# Minibinder design against ThiamineS protein

The target is the ThiamineS protein from Arcanobacterium.

Target sequence: MVTVIVRYFAGVAESAGVSEETLQVEAGAALADVIAILVERHGEMFGMDLAVCALMVNGQRFNEHDVLPEALTVEIDALPPFAGG

Starting binder: MSEAEKRAERLKKLRDYLLEKARPDATENDVRIVNLFIRWIGLAAAGKVTEEDAKFIVELAGEYLSGILKNLSKEDVKKLVEKFLAEEAKLAQ

Co-folded model of the target and the binder:
């Protein structure tokens, strides 16, 4: 099992109703598996807000199909898009 | 002091500098964003992200931190972070 810490920033934190949460996933889980759990927890409106965020896994960009790092703890930061300027 | 501890001290100084430059109306959420970027910059400085993601972090820092900081443009922020990372790379040699 991997402990995943998810942190939300700006408007996506308001959509989630929390600034941070944790969940457990099996080793070998993909980012999409985490996203599915988060959408289940917070609903479709949150899911739409999350879909446009930059999702950084331990400071690195991940695609949905990418397998999470082999670690006891993985950090995911969700940052919504910023309009320039 | 270990090299990692020295880097942590330099990161703390960068964080303190950024928070000192924050707008007077900066919120708790703005402080959380500063802390996020300090964490990401630390990962980049430690060589724990790709060069492409380090450049992405610099771009995002320019976008997000320039809105929080008083009198620093996107380019000022990007150059500040780039200079920090360049100095960290020299110290790692």
């Amino acid at each position: 099992m991997v402990t995943v810490i998810v942190r939300y920033f700006a408007g996506v934190a308001e959509s989630a109703g929390v600034s941070e949460e944790t969940l457990q996933v099996e080793a070998g889980a993909a980012l999409a598996d985490v996203i599915a759990i988060l959408v289940e927890r917070h609903g479709e409106m949150f899911g739409m807000d999350l879909a446009v965020c930059a999702l950084m896994v331990n400071g690195q960009r991940f695609n949905e199909h990418d397998v999470l790092p082999e670690a006891l703890t993985v950090e995911i930061d969700a940052l919504p898009p910023f309009a320039g300027g | 002091m270990s090299e990692a501890e020295k880097r942590a001290e330099r990161l703390k100084k960068l964080r303190d500098y950024l928070l000192e430059k924050a707008r007077p109306d900066a919120t708790e959420n703005d402080v959380r964003i500063v802390n996020l970027f300090i964490r990401w910059i630390g990962l980049a400085a430690a060589g724990k992200v790709t060069e492409e993601d380090a450049k992405f972090i610099v771009e995002l820092a320019g976008e997000y931190l320039s809105g929080i900081l008083k009198n620093l443009s996107k380019e000022d922020v990007k150059k500040l972070v780039e200079k920090f990372l360049a100095e960290e790379a020299k110290l790692a040699q």

All structures and outcomes here are model predictions, and none has been checked by experiment.

## Step 1: W40F and K74Y

Binder W40, in helix 2, lies against target M56, D77 and L79 and hydrogen-bonds to D77. K74, in helix 4, has no lasting target contact. W40F with K74Y is flagged as probably indistinguishable from the starting binder, which remains the working design. F40 cannot make the hydrogen bond, but it keeps the packing and adds target G59, which may compensate. Y74 stays off the interface.

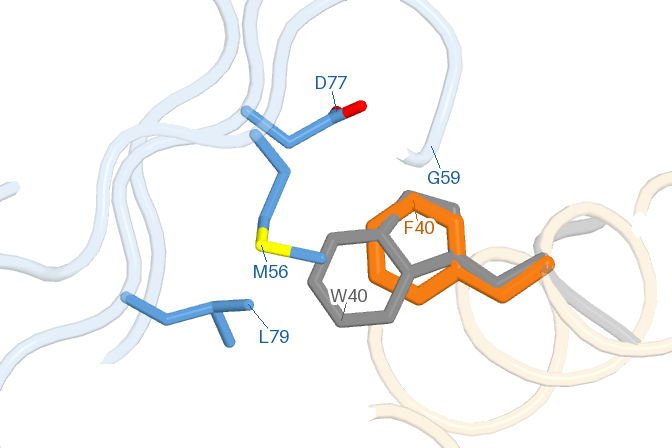
W40F beside target M56, G59, D77 and L79, with the old side chain gray, the new one orange and target residues blue. These views use one predicted model apiece and draw its polar contacts as dashes; the text follows the consensus of the predictions, so the two can differ.

## Step 2: L43Y and Y64H

Binder L43, in helix 2, only grazes target N58 and G59. Y64, in helix 3, rests on target L79 and F82 and hydrogen-bonds to the P80 backbone. The predicted effect of L43Y with Y64H on binding is positive, and both enter the working design. Y43 settles against the target's N58–G59 loop and hydrogen-bonds to E75, while H64 keeps the packing without the backbone bond. The longer reach of tyrosine at 43 is a plausible cause, though neither replacement is tested alone.

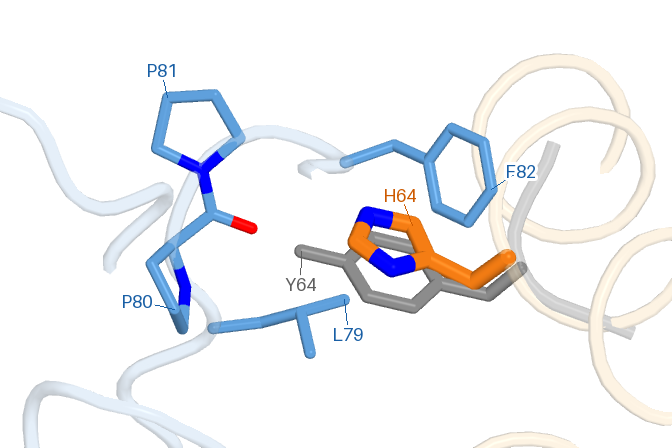
Y64H with target L79, P80, P81 and F82.

## Step 3: L36F and Y43P

Binder L36, in helix 2, sits on target F9, D77 and L79, and Y43 touches target N58, G59 and E75. The complex bearing L36F and Y43P is likely far looser than with the working design, which stays. F36 adds target M56, but binder W40 loses target D77 and L79, and P43 retains only G59. The bulkier ring may displace W40, and proline may distort the helix.

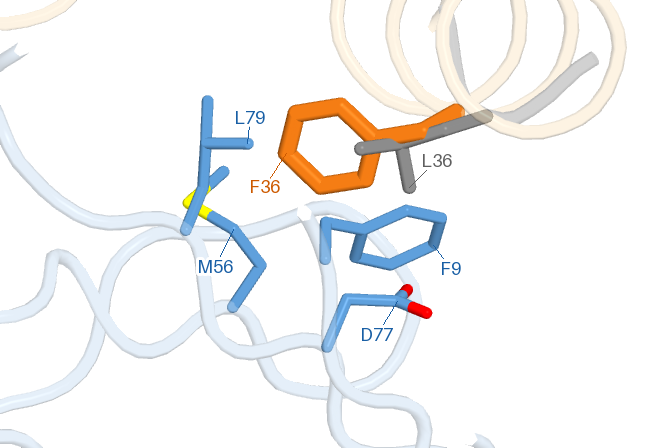
L36F with target F9, M56, D77 and L79.

## Step 4: L60A and E63Q

In binder helix 3, L60 brushes target A54 and L79, and E63 leans on target F82. L60A with E63Q is flagged as probably looser than the working design and is dropped. Q63 still meets F82, whereas A60 has no stable target contact. Alanine may leave a gap at the interface or between the binder's helices, but the lost charge at 63 could also matter.

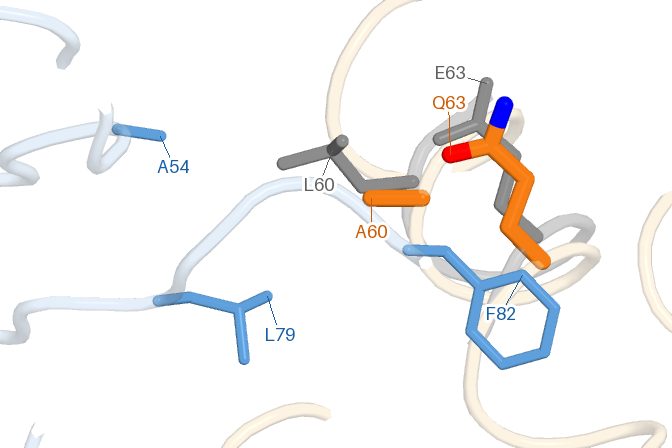
E63Q and L60A with target A54, L79 and F82.

## Step 5: Y43I and D53E

Binder Y43 touches target N58, G59 and E75. D53, in helix 3, contacts target Q60 and holds R61 through a salt bridge and a backbone hydrogen bond. The computed effect of Y43I with D53E on binding is strongly negative, so neither is kept. I43 scarcely reaches the target loop, and E53 hydrogen-bonds to Q60 but lets go of R61. Glutamate may be too long to engage that backbone, compounding the losses at 43.

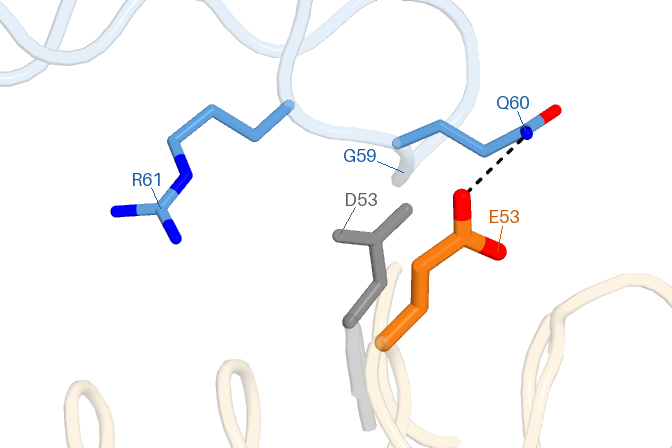
D53E with target G59, Q60 and R61.

## Step 6: R39D and W40I

Binder R39, in helix 2, forms salt bridges with target E75 and D77 while lying against the like-charged R7. W40 covers target M56, G59, D77 and L79. With R39D and W40I, the complex is likely much looser, and the working design stands. The binder cannot be placed reliably, so the new contacts are unknown. Aspartate would presumably repel the target's acidic pair, and isoleucine offers less surface than tryptophan.

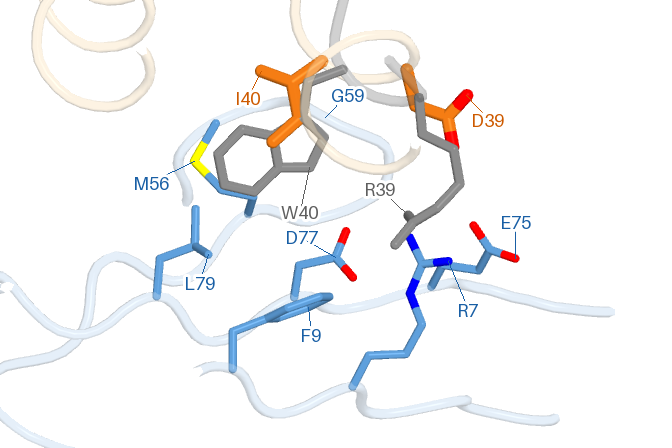
W40I and R39D with target R7, F9, M56, G59, E75, D77 and L79.

## Step 7: R39A and W40F

Binder R39 and W40 both bond to target D77, with R39 also pairing with E75 and W40 covering M56 and L79. R39A with W40F is flagged as probably much looser than the working design and is discarded. A39 loses touch with the target, F40 leaves D77, and binder Y43 loses its bond to target E75. Since W40F is tolerated in step 1, the likely problem is R39A, or the loss of both D77 partners together.

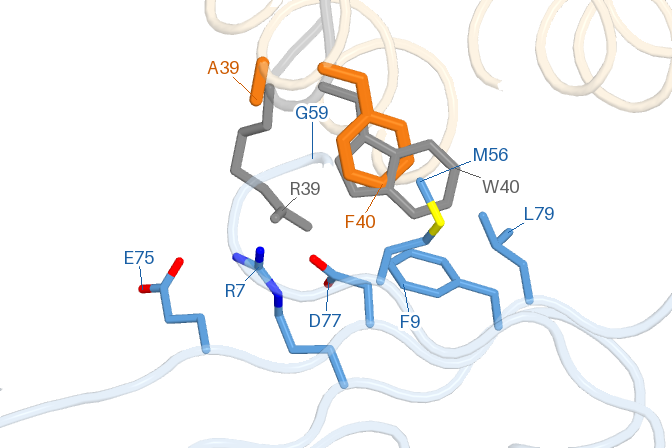
W40F and R39A with target R7, F9, M56, G59, E75, D77 and L79.

## Step 8: R32A and F56W

Binder R32, in helix 2, rests on target F9 and hydrogen-bonds to the backbones of Y8 and S19. F56, in helix 3, lies on target A54, M56 and R61. The modelled effect of R32A with F56W on binding is sharply negative, and the pair is not kept. W56 meets the same residues, while A32 retains only F9. The missing backbone bonds are the likelier cause, although tryptophan may also fit poorly.

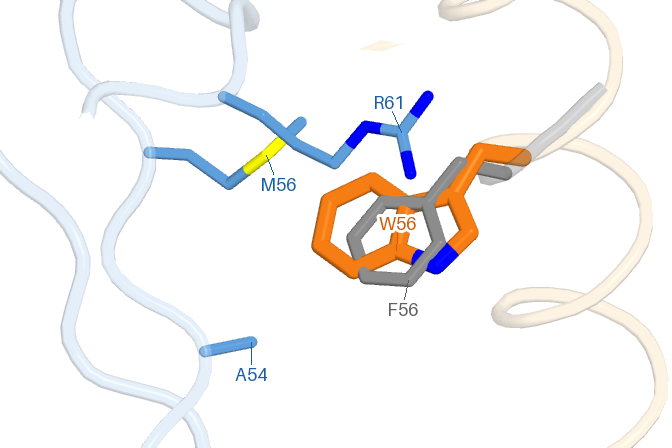
F56W with target A54, M56 and R61.

## Step 9: L36I and L60A

Binder L36 sits on target F9, D77 and L79, and L60 lightly touches target A54 and L79. The complex carrying L36I and L60A is likely far looser, leaving the working design unchanged. No dependable bound arrangement emerges. The decline exceeds that of step 4, which shares L60A, hinting that isoleucine's branch near the backbone suits position 36 poorly.

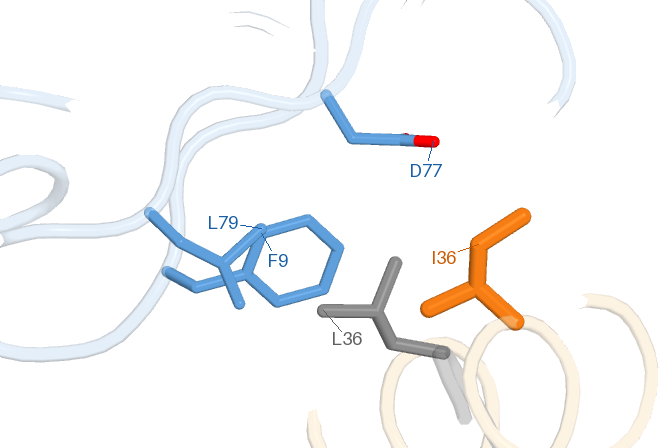
L36I with target F9, D77 and L79.

## Step 10: R39K and V49T

Binder R39 bridges target E75 and D77 and lies against R7. V49, in a binder loop, rests on target G59 and Q60. R39K with V49T is flagged as probably looser than the working design and is set aside. K39 keeps the salt bridges but no longer lies against R7, T49 only skims G59, and binder Y43 loses its bond to target E75. Charge alone apparently does not preserve the fit, though the more polar T49 may be responsible.

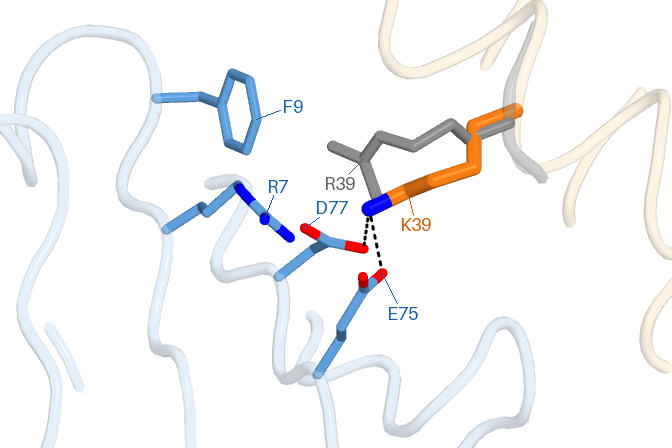
R39K with target R7, F9, E75 and D77.

## Step 11: I33L and Y43V

Binder I33, in helix 2, contacts target F9, and Y43 touches target N58, G59 and E75. The predicted effect of I33L with Y43V on binding is neutral, so the working design stays. L33 still meets F9, while V43 loses E75 and hardly reaches the loop. New contacts from binder L60 to target L79 and P81, and from binder E63 to the target's A83 backbone, may offset this. Tyrosine at 43 therefore seems dispensable in some settings.

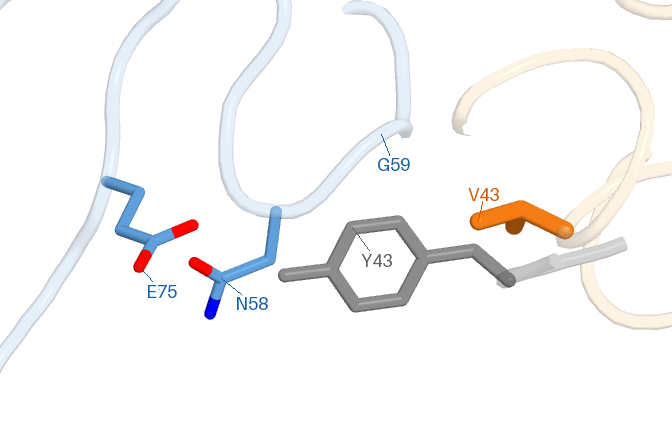
Y43V with target N58, G59 and E75.

## Step 12: E63W and G67W

Binder E63 leans on target F82, while G67, also in helix 3, makes no persistent target contact. The complex bearing E63W and G67W is likely looser, and neither is retained. W63 keeps F82, and W67 reaches target A83 and G84, hydrogen-bonding to the A83 backbone. However, binder H64 loses target F82 and binder Y43 loses target E75. The large rings may shift the binder for little return from the target's presumably flexible tail.

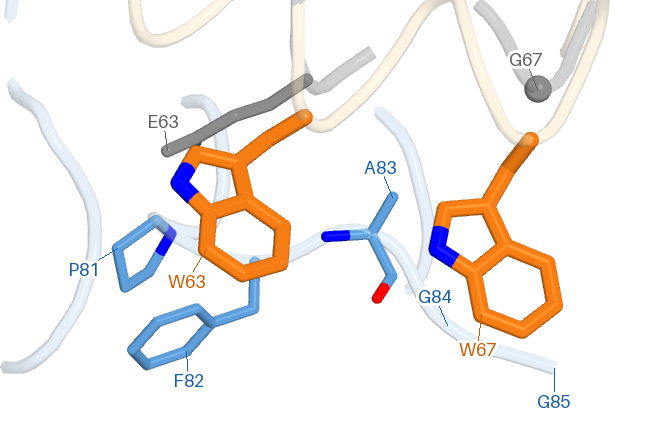
E63W and G67W with target P81, F82, A83, G84 and G85.

## Step 13: L36F and E63D

Binder L36 contacts target F9, D77 and L79, and E63 contacts target F82. L36F with E63D is flagged as probably far looser than the working design and is dropped. The binder's position becomes too uncertain to assign contacts. Step 3 also pairs L36F with a large decline, which suggests crowding at 36, though the shorter D63 may contribute.

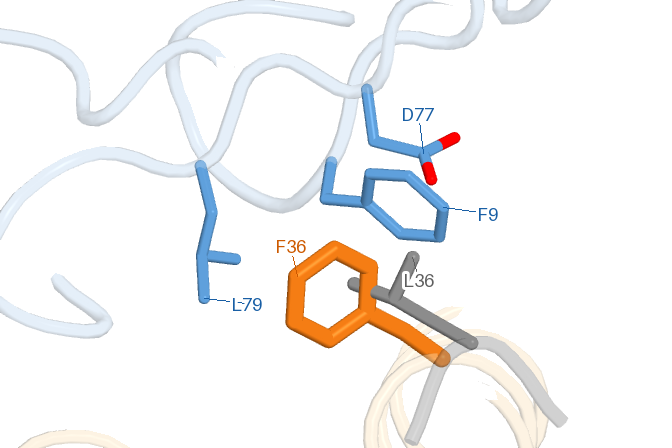
L36F with target F9, D77 and L79.

## Step 14: F37Y and L60Y

Binder F37, in helix 2, lies against target L79, and L60 grazes target A54 and L79. The expected effect of F37Y with L60Y on binding is strongly negative, so the working design holds. Both tyrosines make only faint contact. Binder F56 also loses target A54, and binder D53 loses its bond to the target's R61 backbone. Added bulk and hydroxyl groups may disturb this nonpolar patch.

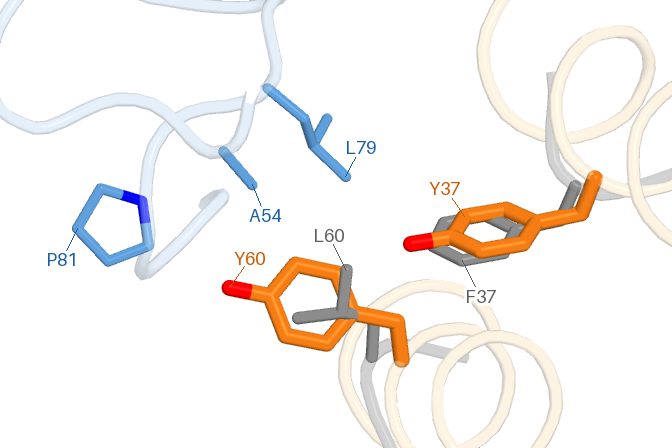
L60Y and F37Y with target A54, L79 and P81.

## Step 15: D53S and L72F

Binder D53 touches target Q60 and engages both the side chain and backbone of R61. L72, in a binder loop, has no regular target contact. The complex with D53S and L72F is likely tighter, and both join the working design. S53 keeps only the R61 backbone bond, and the backbone of binder T50 gains a hydrogen bond to target Q60. A small polar residue may let the loops fit more closely. F72 stays off the interface but could help through the binder's fold.

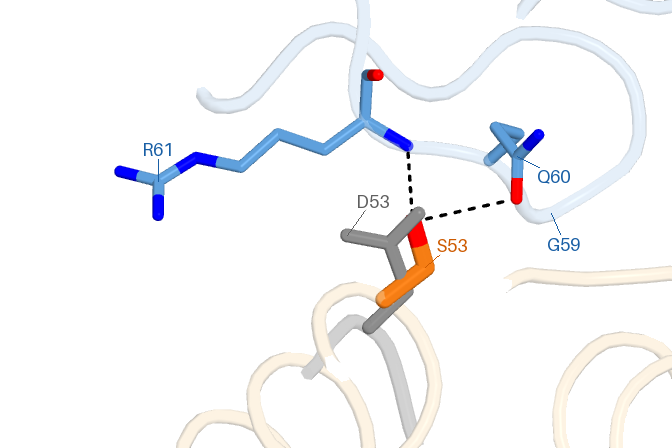
D53S with target G59, Q60 and R61.

## Step 16: W40F and G67Q

Binder W40 covers target M56, D77 and L79 and hydrogen-bonds to D77, while G67 now just brushes target F82. W40F with G67Q is flagged as probably looser than the working design and is not adopted. F40 gains G59 but loses L79 and the hydrogen bond, and Q67 rests on F82. Given step 1, either glutamine at 67 is costly or phenylalanine at 40 suits this background less well.

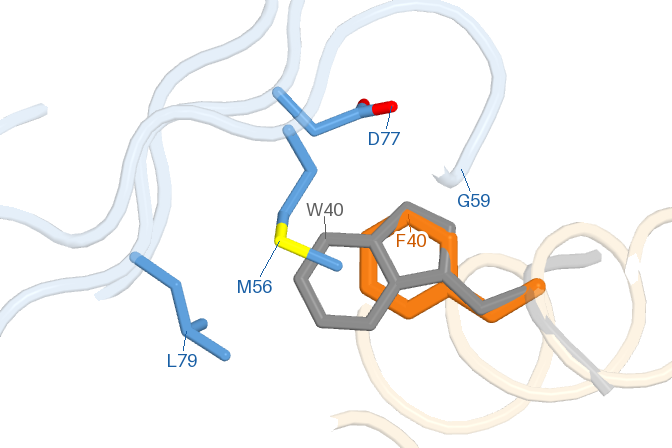
W40F with target M56, G59, D77 and L79.

## Step 17: I33T and R39Y

Binder I33 contacts target F9, and R39 lies against target R7 with a salt bridge to D77. The computed effect of I33T with R39Y on binding is neutral, and the working design is unchanged. T33 makes little contact with F9, and Y39 trades the salt bridge for a hydrogen bond to target N58. That bond and relief from repulsion by R7 may balance the losses, so a positive charge at 39 appears optional.

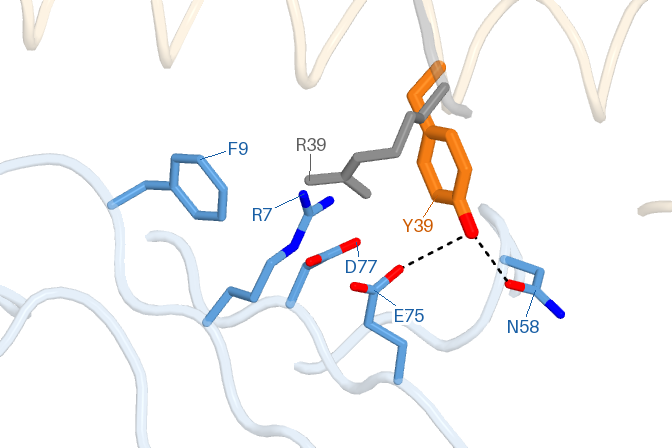
R39Y with target R7, F9, N58, E75 and D77.

## Resulting design

The best design carries L43Y and Y64H from step 2 and D53S and L72F from step 15. It is predicted to bind far better than the starting binder, with a confidently modelled interface in which H64 also bonds to the target's P80 backbone.

Final sequence: MSEAEKRAERLKKLRDYLLEKARPDATENDVRIVNLFIRWIGYAAAGKVTEESAKFIVELAGEHLSGILKNFSKEDVKKLVEKFLAEEAKLAQ

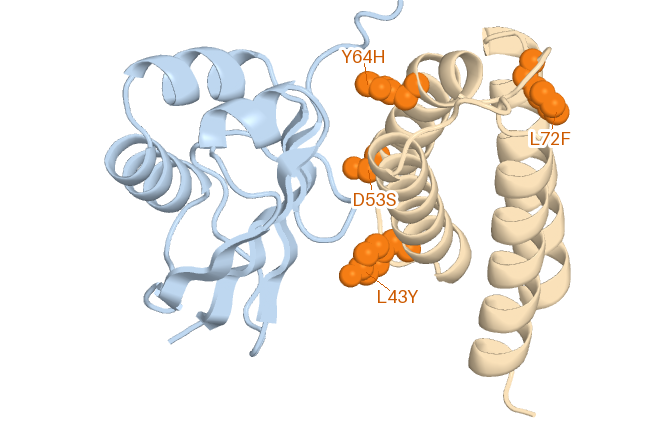
The whole final complex, with the target pale blue, the binder pale orange and side chains that differ from the start as orange spheres.

## What the target wants

Because the replacements come in pairs, single-position preferences are inferences. The predictions favor a nonpolar center over target F9, M56 and L79, built from binder L36, F37, W40 and F56, with L60 alongside. Every variant at 36 or 60 fares worse. Tryptophan at 40 also bonds to target D77, and phenylalanine substitutes for it only sometimes.

Around that center, the predictions favor binder R32 for the target's Y8 and S19 backbones, and arginine or tyrosine at 39 near the target's acidic pair. Binder Y43, V49 and a short polar residue at 53 suit the target's N58–R61 loop, and H64 suits target L79 and F82. Position 33 is comparatively forgiving.

The predictions argue against reshaping L36 or L60, shortening R32, placing alanine or aspartate at 39, putting proline at 43, lengthening 53 and adding bulk toward the target's tail at 63 and 67.